# Tuning a nanobody against a Rhodococcus cold-shock protein

The target is a cold-shock protein from Rhodococcus.

Target sequence: MRIADRRNFLHHREMTSRGVVRFWKREDGWGAIDCVQTPGGCWVHFSEVEIDGFRALDPGQEVDFEWQKPTGAVEGFAFVATQVRPVQAD

Starting nanobody, numbered sequentially along its chain: QVQLQESGGGLVQPGGSLRLSCAASGSTSSISHTGWYRQDPGKGRELVALISRGGFTAYAGSVKGRFTISRDNAKNTVYLEMSSLKPEDTAVYYCNARVERDSYSSDEFWGQGTQVTVSS

Folding the sequences together gives this model.
């Protein structure tokens, strides 16, 4: 019996990308991620930031995330992030 | 406050190699990450490689396995080693540095660009 993670069990593709936070607007609760899979940048709302406590990011922070390309832009970005997770740094 | 100078472009045959350099000067300690972009005439700039302060690297699918981004912190220089070059890699290559200004925004700095031409 093969051990499979949740993604393989569900028989659907999840695209996890890694990027670096371009900027974060703390007053507005959103920012952008630079990532080679999301040309032009990827918009991220604080509600998608998966951390305990205050949900915010910092410029230069590495993150793992999923993304979608909705019809139309959000704040001028063609890509929107979901499930944004800080990469643990030592 | 950050100045970027690219070098290393030129004319090569398909399958050839080039190494681009991006030398940074000024307030370089505040650079959060550096990217190489390329631009075809009439198109926008495409991010092809990225290196973070922590050393994370990433590549566009069209160049993955052929291009390598690296950094020499002692020289404040980021390199793009390009191999197995194809005519579609022909473009002006720009170095971009994102700099932490404060928690509300980041500044962006560009070099002047260096032409890479791959001609069959």
């Amino acid at each position: 019996m093969r051990i499979a993670d949740r993604r393989n069990f569900l028989h659907h593709r999840e695209m996890t990308s890694r990027g670096v936070v371009r900027f974060w607007k703390r007053e507005d609760g959103w920012g952008a991620i630079d990532c080679v899979q999301t040309p032009g940048g990827c918009w991220v709302h604080f509600s998608e930031v998966e951390i305990d406590g205050f949900r915010a990011l910092d410029p230069g922070q590495e993150v793992d995330f999923e993304w979608q390309k909705p019809t139309g832009a959000v704040e001028g970005f063609a890509f929107v992030a979901t499930q944004v997770r800080p990469v643990q740094a030592d | 406050q950050v100045q970027l100078q690219e070098s290393g472009g030129g004319l090569v045959q398909p399958g050839g190699s080039l190494r681009l350099s991006c030398a940074a000067s000024g307030s370089t300690s505040s650079i959060s990450h550096t990217g190489w972009y390329r631009q075809d005439p009439g198109k926008g700039r495409e991010l092809v490689a990225l290196i973070s302060r922590g050393g994370f690297t990433a590549y566009a699918g069209s160049v993955k396995g052929r291009f390598t981004i690296s950094r020499d912190n002692a020289k404040n220089t980021v390199y793009l080693e390009m191999s197995s070059l194809k005519p579609e890699d022909t473009a002006v290559y720009y170095c971009n540095a994102r700099v932490e200004r404060d928690s509300y925004s980041s500044d962006e700095f560009w070099g002047q660009g260096t032409q890479v031409t791959v001609s069959s």

The structures and binding outcomes here are computational predictions, and none has been measured.

## 1. Y104->S in CDR3

Problem: Would you expect Y104->S to help this binder engage the target?

Solution: Yes, it is predicted to help. The tyrosine rests against target E27, while the much smaller serine only grazes target W24 and K25. Shedding the ring may let the loop settle closer to that stretch of the target. This mutant becomes the working design.

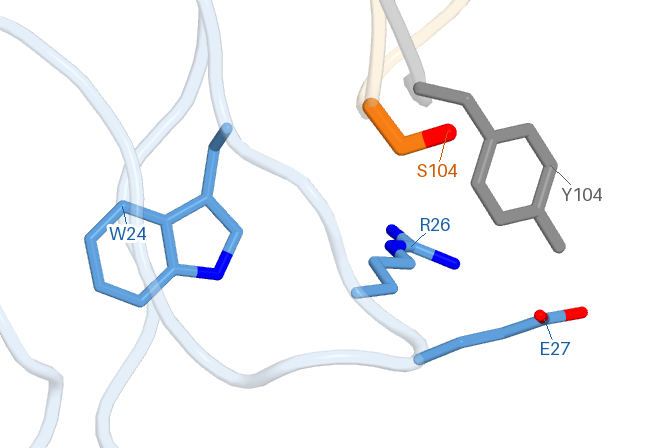
Y104->S near target W24, R26 and E27, with the old side chain in gray, the new one in orange and target residues in blue. The close-ups each come from a single predicted structure, whose polar contacts are dashed; the discussion ignores those that don't recur across predictions.

## 2. F56->I in CDR2

Problem: A quick check on F56->I: gain, loss, or wash?

Solution: A predicted loss. Isoleucine still meets target R18 and E62, and binder S52 picks up target V20, but binder A58 loses target V36. A flat ring probably covers the long arginine and glutamate side chains better than a branched group does. F56 stays.

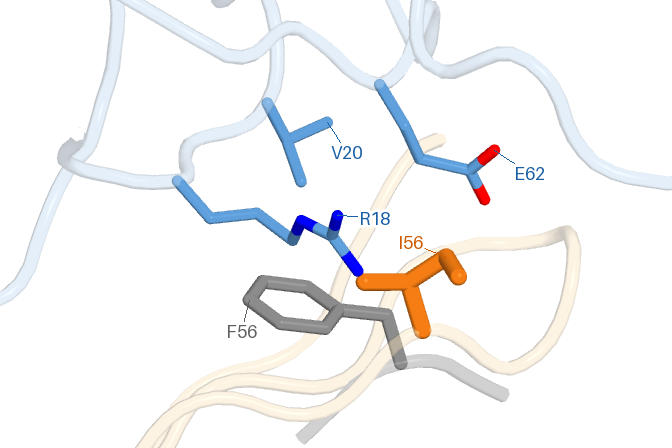
F56->I beside target R18, V20 and E62.

## 3. A58->G in CDR2

Problem: Does A58->G make the binder bind the target better?

Solution: Yes, predicted binding goes up. Alanine leans against target V36, whereas glycine hardly reaches it, so the contacts don't explain the gain. Extra room or backbone freedom may play a part. The working design now carries Y104->S/A58->G.

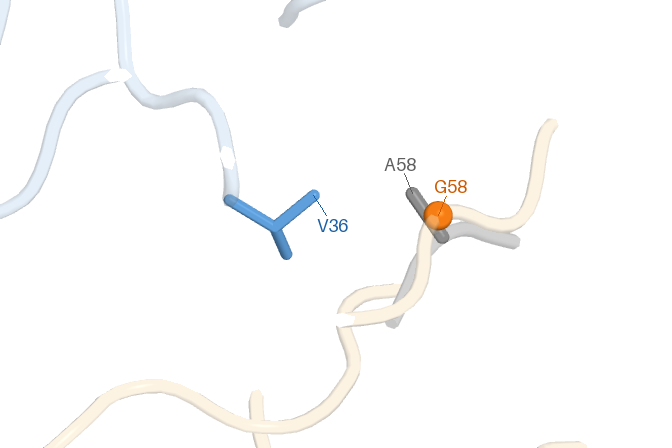
A58->G next to target V36.

## 4. F56->R in CDR2

Problem: True or false: F56->R strengthens binding to the target.

Solution: False; predicted binding gets much weaker. Phenylalanine lies across target R18 and E62, but the arginine mutant cannot be placed reliably on the target. Arginine could in principle pair with E62, yet losing the ring and bringing a positive charge near R18 may cost more. The change is dropped.

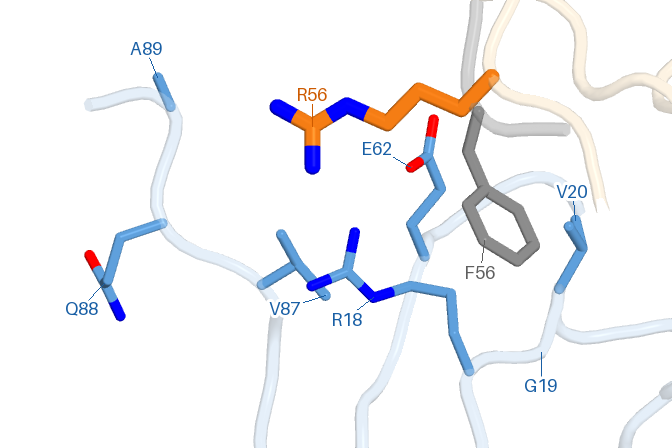
F56->R with nearby target residues including R18, V20 and E62.

## 5. F56->D in CDR2

Problem: Is the F56->D version a better binder than the working design?

Solution: No, it is predicted to be far poorer. The ring's contacts with target R18 and E62 give way to an uncertain binding mode. Aspartate is short and could repel E62. With both charges faring badly, this position seems to need a broad nonpolar surface, so F56 remains.

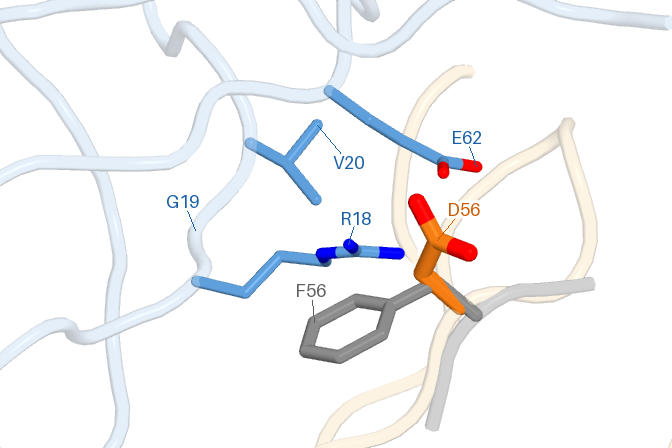
F56->D laid onto the earlier design's pose, near target R18, V20 and E62.

## 6. S106->R in CDR3

Problem: Should we expect S106->R to help the binder engage the target?

Solution: No, the prediction is that it hinders engagement. Serine hydrogen-bonds to the backbone of target R22, while arginine finds no lasting partner. Binder E100 also loses target P59, and binder S103 loses its backbone hydrogen bond with target W24. A long cation may be unwelcome near the target's R22 and K25. Serine is kept.

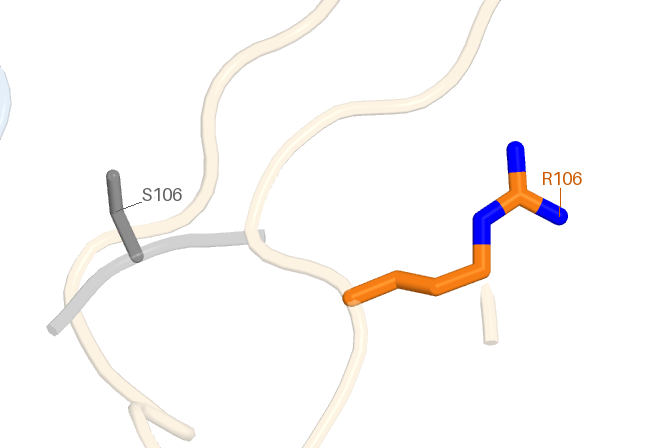
S106->R with the old binder laid onto the new pose and no target residue close enough to draw.

## 7. S104->W in CDR3

Problem: Is S104->W a gain, a loss, or a wash?

Solution: A loss, by prediction. In the working design, serine sits against target K25. Tryptophan does too, but the backbone hydrogen bond between binder S103 and target W24 disappears. Both tyrosine and tryptophan trail serine here, suggesting that bulk keeps the loop from seating well. S104 stays.

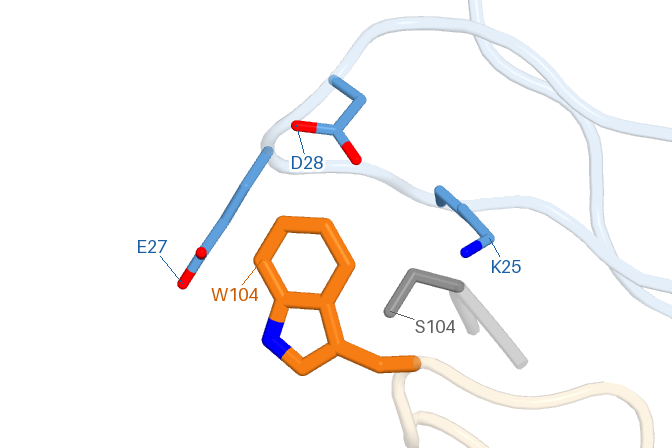
S104->W with the old binder laid onto the new pose, near target K25, E27 and D28.

## 8. R98->N in CDR3

Problem: Quick question: does R98->N improve binding?

Solution: No, the mutant is expected to bind worse. Arginine forms a salt bridge with target D34 and lies against target R22, despite their like charges. The shorter, neutral asparagine only skims both, and binder S103 loses its backbone bond with target W24. The salt bridge apparently outweighs any repulsion, and R98 is retained.

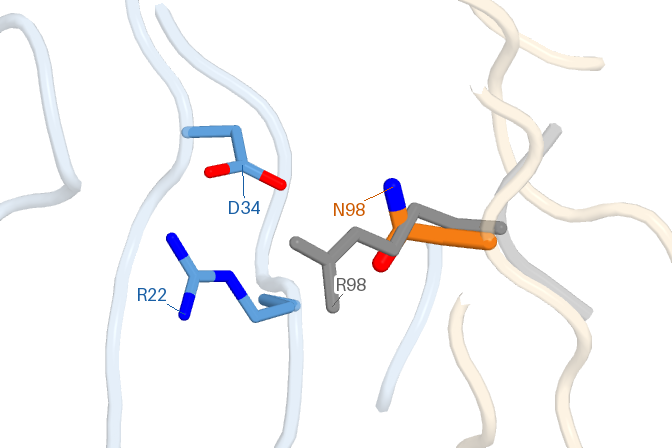
R98->N beside target R22 and D34.

## 9. S52->K in CDR2

Problem: True or false: S52->K tightens binding to the target.

Solution: False; modelled binding falls sharply. Serine nestles against target V20 and E62 and hydrogen-bonds to the latter. With lysine, no dependable complex emerges. A positive charge near a glutamate looks attractive, but the space is probably too tight for so long a side chain. The change is discarded.

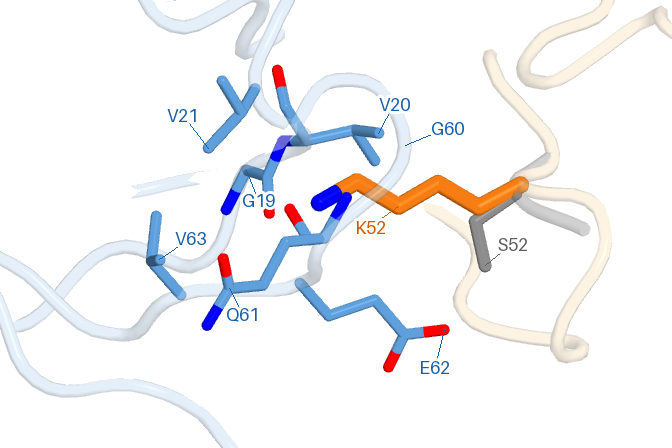
S52->K laid onto the earlier design's pose, near target V20, G60 and E62.

## 10. F56->L in CDR2

Problem: Does the F56->L mutant make a better binder than the working design?

Solution: No, it is computed to be a poorer one. Leucine keeps the contacts with target R18 and E62, and its backbone adds a hydrogen bond to E62. That bond apparently cannot make up for the lost aromatic face, and hydrophobicity alone seems insufficient. The working design keeps F56.

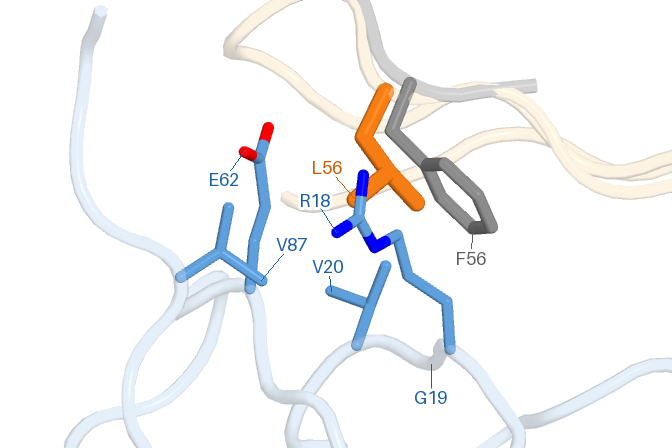
F56->L with target residues including R18, V20 and E62.

## 11. S32->G in CDR1

Problem: Would you expect S32->G to improve engagement with the target?

Solution: No, it is predicted to hinder it. Serine brushes target P59 and G60, and glycine brushes only G60. Such faint contacts explain little, though glycine might make CDR1 too flexible beside binder H33, which hydrogen-bonds to target D34. S32 stays.

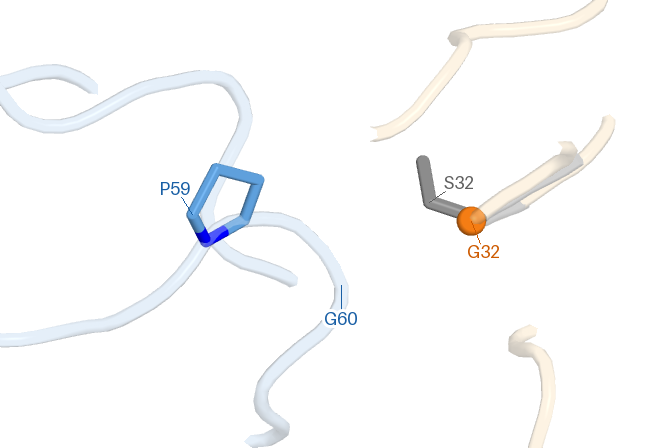
S32->G near target P59 and G60.

## 12. R98->E in CDR3

Problem: A sanity check on R98->E: gain, loss, or wash?

Solution: A large predicted loss. Arginine touches target R22 and pairs with target D34, while the glutamate mutant has no convincing docked position. Reversing the charge likely turns the attraction to D34 into repulsion, and any pull toward R22 fails to compensate. R98 remains.

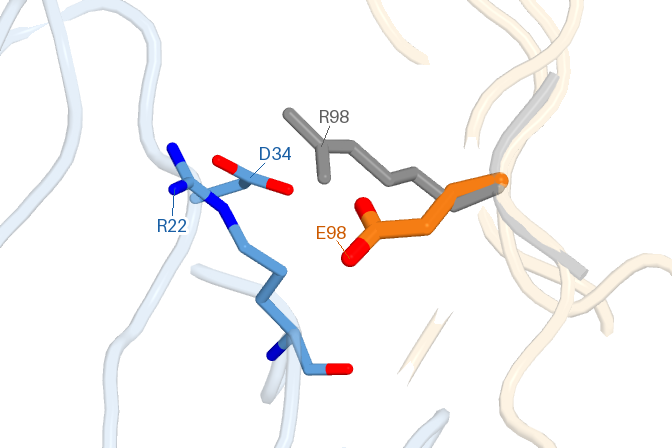
R98->E laid onto the earlier design's pose, beside target R22 and D34.

## 13. S106->D in CDR3

Problem: Does S106->D make the binder hold the target better?

Solution: Yes, predicted binding rises. Aspartate gives up serine's hydrogen bond to the target R22 backbone and rests against target F23. Binder S103 gains another hydrogen bond to the target W24 backbone and a contact with target P59.

Since aspartate helps where arginine hurts, negative charge may suit the basic residues nearby, although no salt bridge appears. The working design becomes Y104->S/A58->G/S106->D.

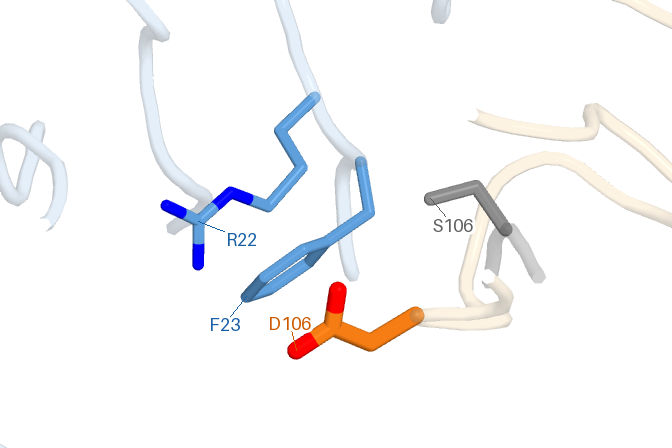
S106->D near target R22 and F23.

## 14. L50->N in CDR2

Problem: True or false: L50->N gives stronger binding to the target.

Solution: False; binding is predicted to be far weaker. Leucine makes only light contact with target V20, D34, C35 and V36, yet with asparagine the complex cannot be modelled with confidence. Leucine may fill a partly nonpolar gap where an amide would be buried without good partners. L50 is kept.

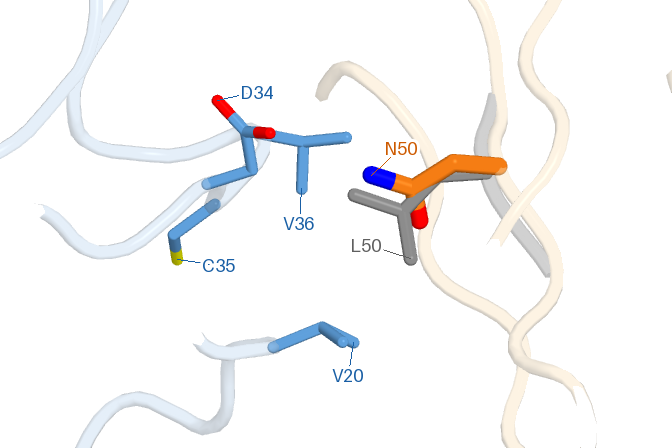
L50->N laid onto the earlier design's pose, facing target V20, D34, C35 and V36.

## 15. E100->W in CDR3

Problem: Is the E100->W version a better binder than the working design?

Solution: No, it comes out poorer in the prediction. Both side chains lie against target P59, but with tryptophan, binder S103 loses its own contact with that proline. Aromatic rings often pair well with proline, though this one may crowd the rest of the loop. E100 stays.

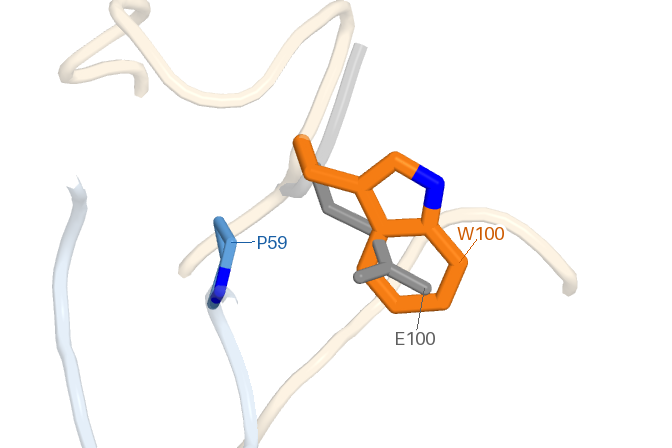
E100->W against target P59.

## 16. S52->W in CDR2

Problem: Is S52->W likely to help this binder engage the target?

Solution: No, it is predicted to hinder engagement badly. Serine fits against target V20 and hydrogen-bonds to target E62, whereas the tryptophan mutant finds no trustworthy fit. Lysine and tryptophan differ in chemistry but are both large, which points to a shortage of room. S52 is retained.

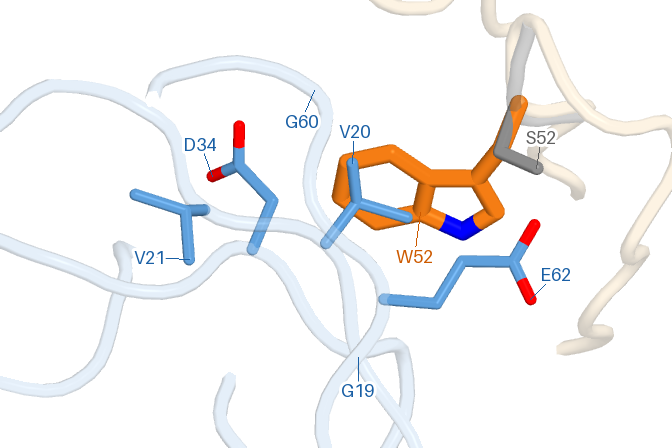
S52->W laid onto the earlier design's pose, near target V20, D34 and E62.

## 17. R98->D in CDR3

Problem: What about R98->D: gain, loss, or wash?

Solution: A steep computed loss. Aspartate cannot reproduce arginine's salt bridge to target D34, and the mutant's placement is too uncertain to tell whether it reaches target R22. Both acids fare worse than neutral asparagine, consistent with repulsion from D34. The working design is unchanged.

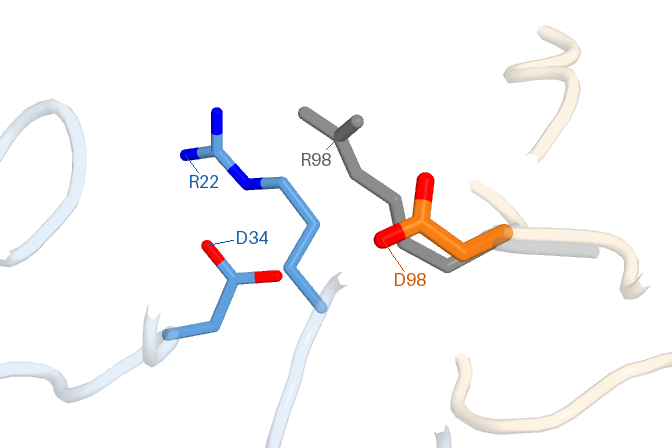
R98->D laid onto the earlier design's pose, beside target R22 and D34.

## 18. F56->V in CDR2

Problem: Does F56->V make the binder bind better?

Solution: No, it is predicted to bind much worse. Valine still touches target R18 and E62, and the backbone of binder G54 gains a hydrogen bond to E62. Yet valine suffers more than leucine or isoleucine, plausibly because it covers even less surface. F56 stays.

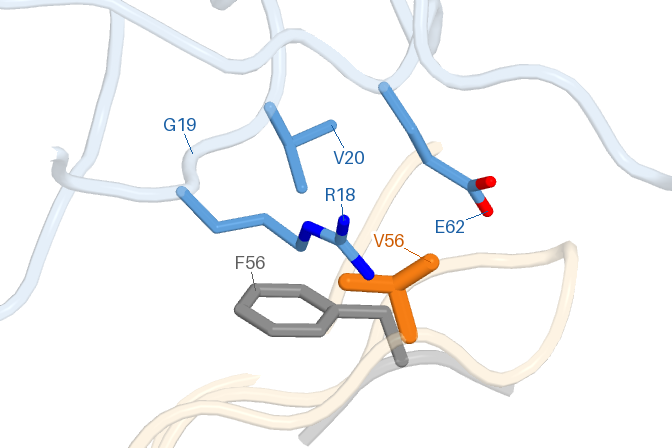
F56->V beside target R18, V20 and E62.

## The resulting design

The best design carries A58->G/Y104->S/S106->D. It is predicted to bind far better than the starting nanobody, with a confidently modelled interface.

Final sequence: QVQLQESGGGLVQPGGSLRLSCAASGSTSSISHTGWYRQDPGKGRELVALISRGGFTGYAGSVKGRFTISRDNAKNTVYLEMSSLKPEDTAVYYCNARVERDSSSDDEFWGQGTQVTVSS

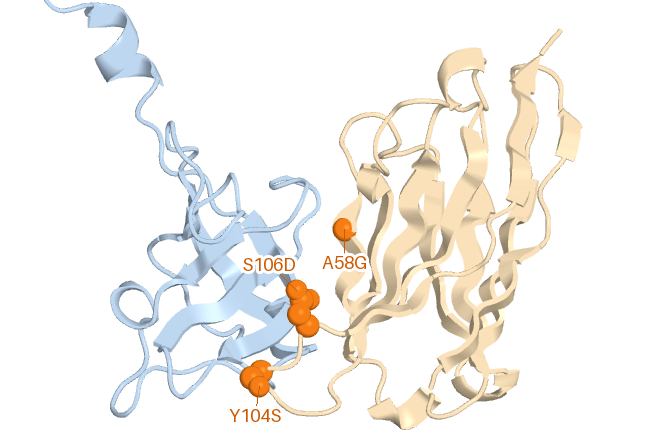
The whole final complex, with the target in pale blue, the binder in pale orange and side chains that differ from the start as orange spheres.

## What this target wants from a binder

Along the target's strands, the predictions favor an aromatic ring at binder position 56 over target R18 and E62, a small hydrogen-bonding serine at 52 against target V20 and E62, and arginine at 98 to pair with target D34. Nonpolar leucine is preferred at 50, serine at 32 and glycine at 58. Binder H33 also hydrogen-bonds to target D34, and binder L47 meets target V36, though neither was varied.

Further along CDR3, the predictions favor compact polar residues. Binder S103 and S104 form backbone hydrogen bonds with target W24, D106 rests against target F23, and E100 meets target P59.

The costliest predicted changes are bulk at binder position 52, an acid at 98, a polar amide at 50, and a charged or small side chain at 56. The predictions also argue against leucine or isoleucine at 56, tryptophan at 100, large aromatics at 104 and arginine at 106.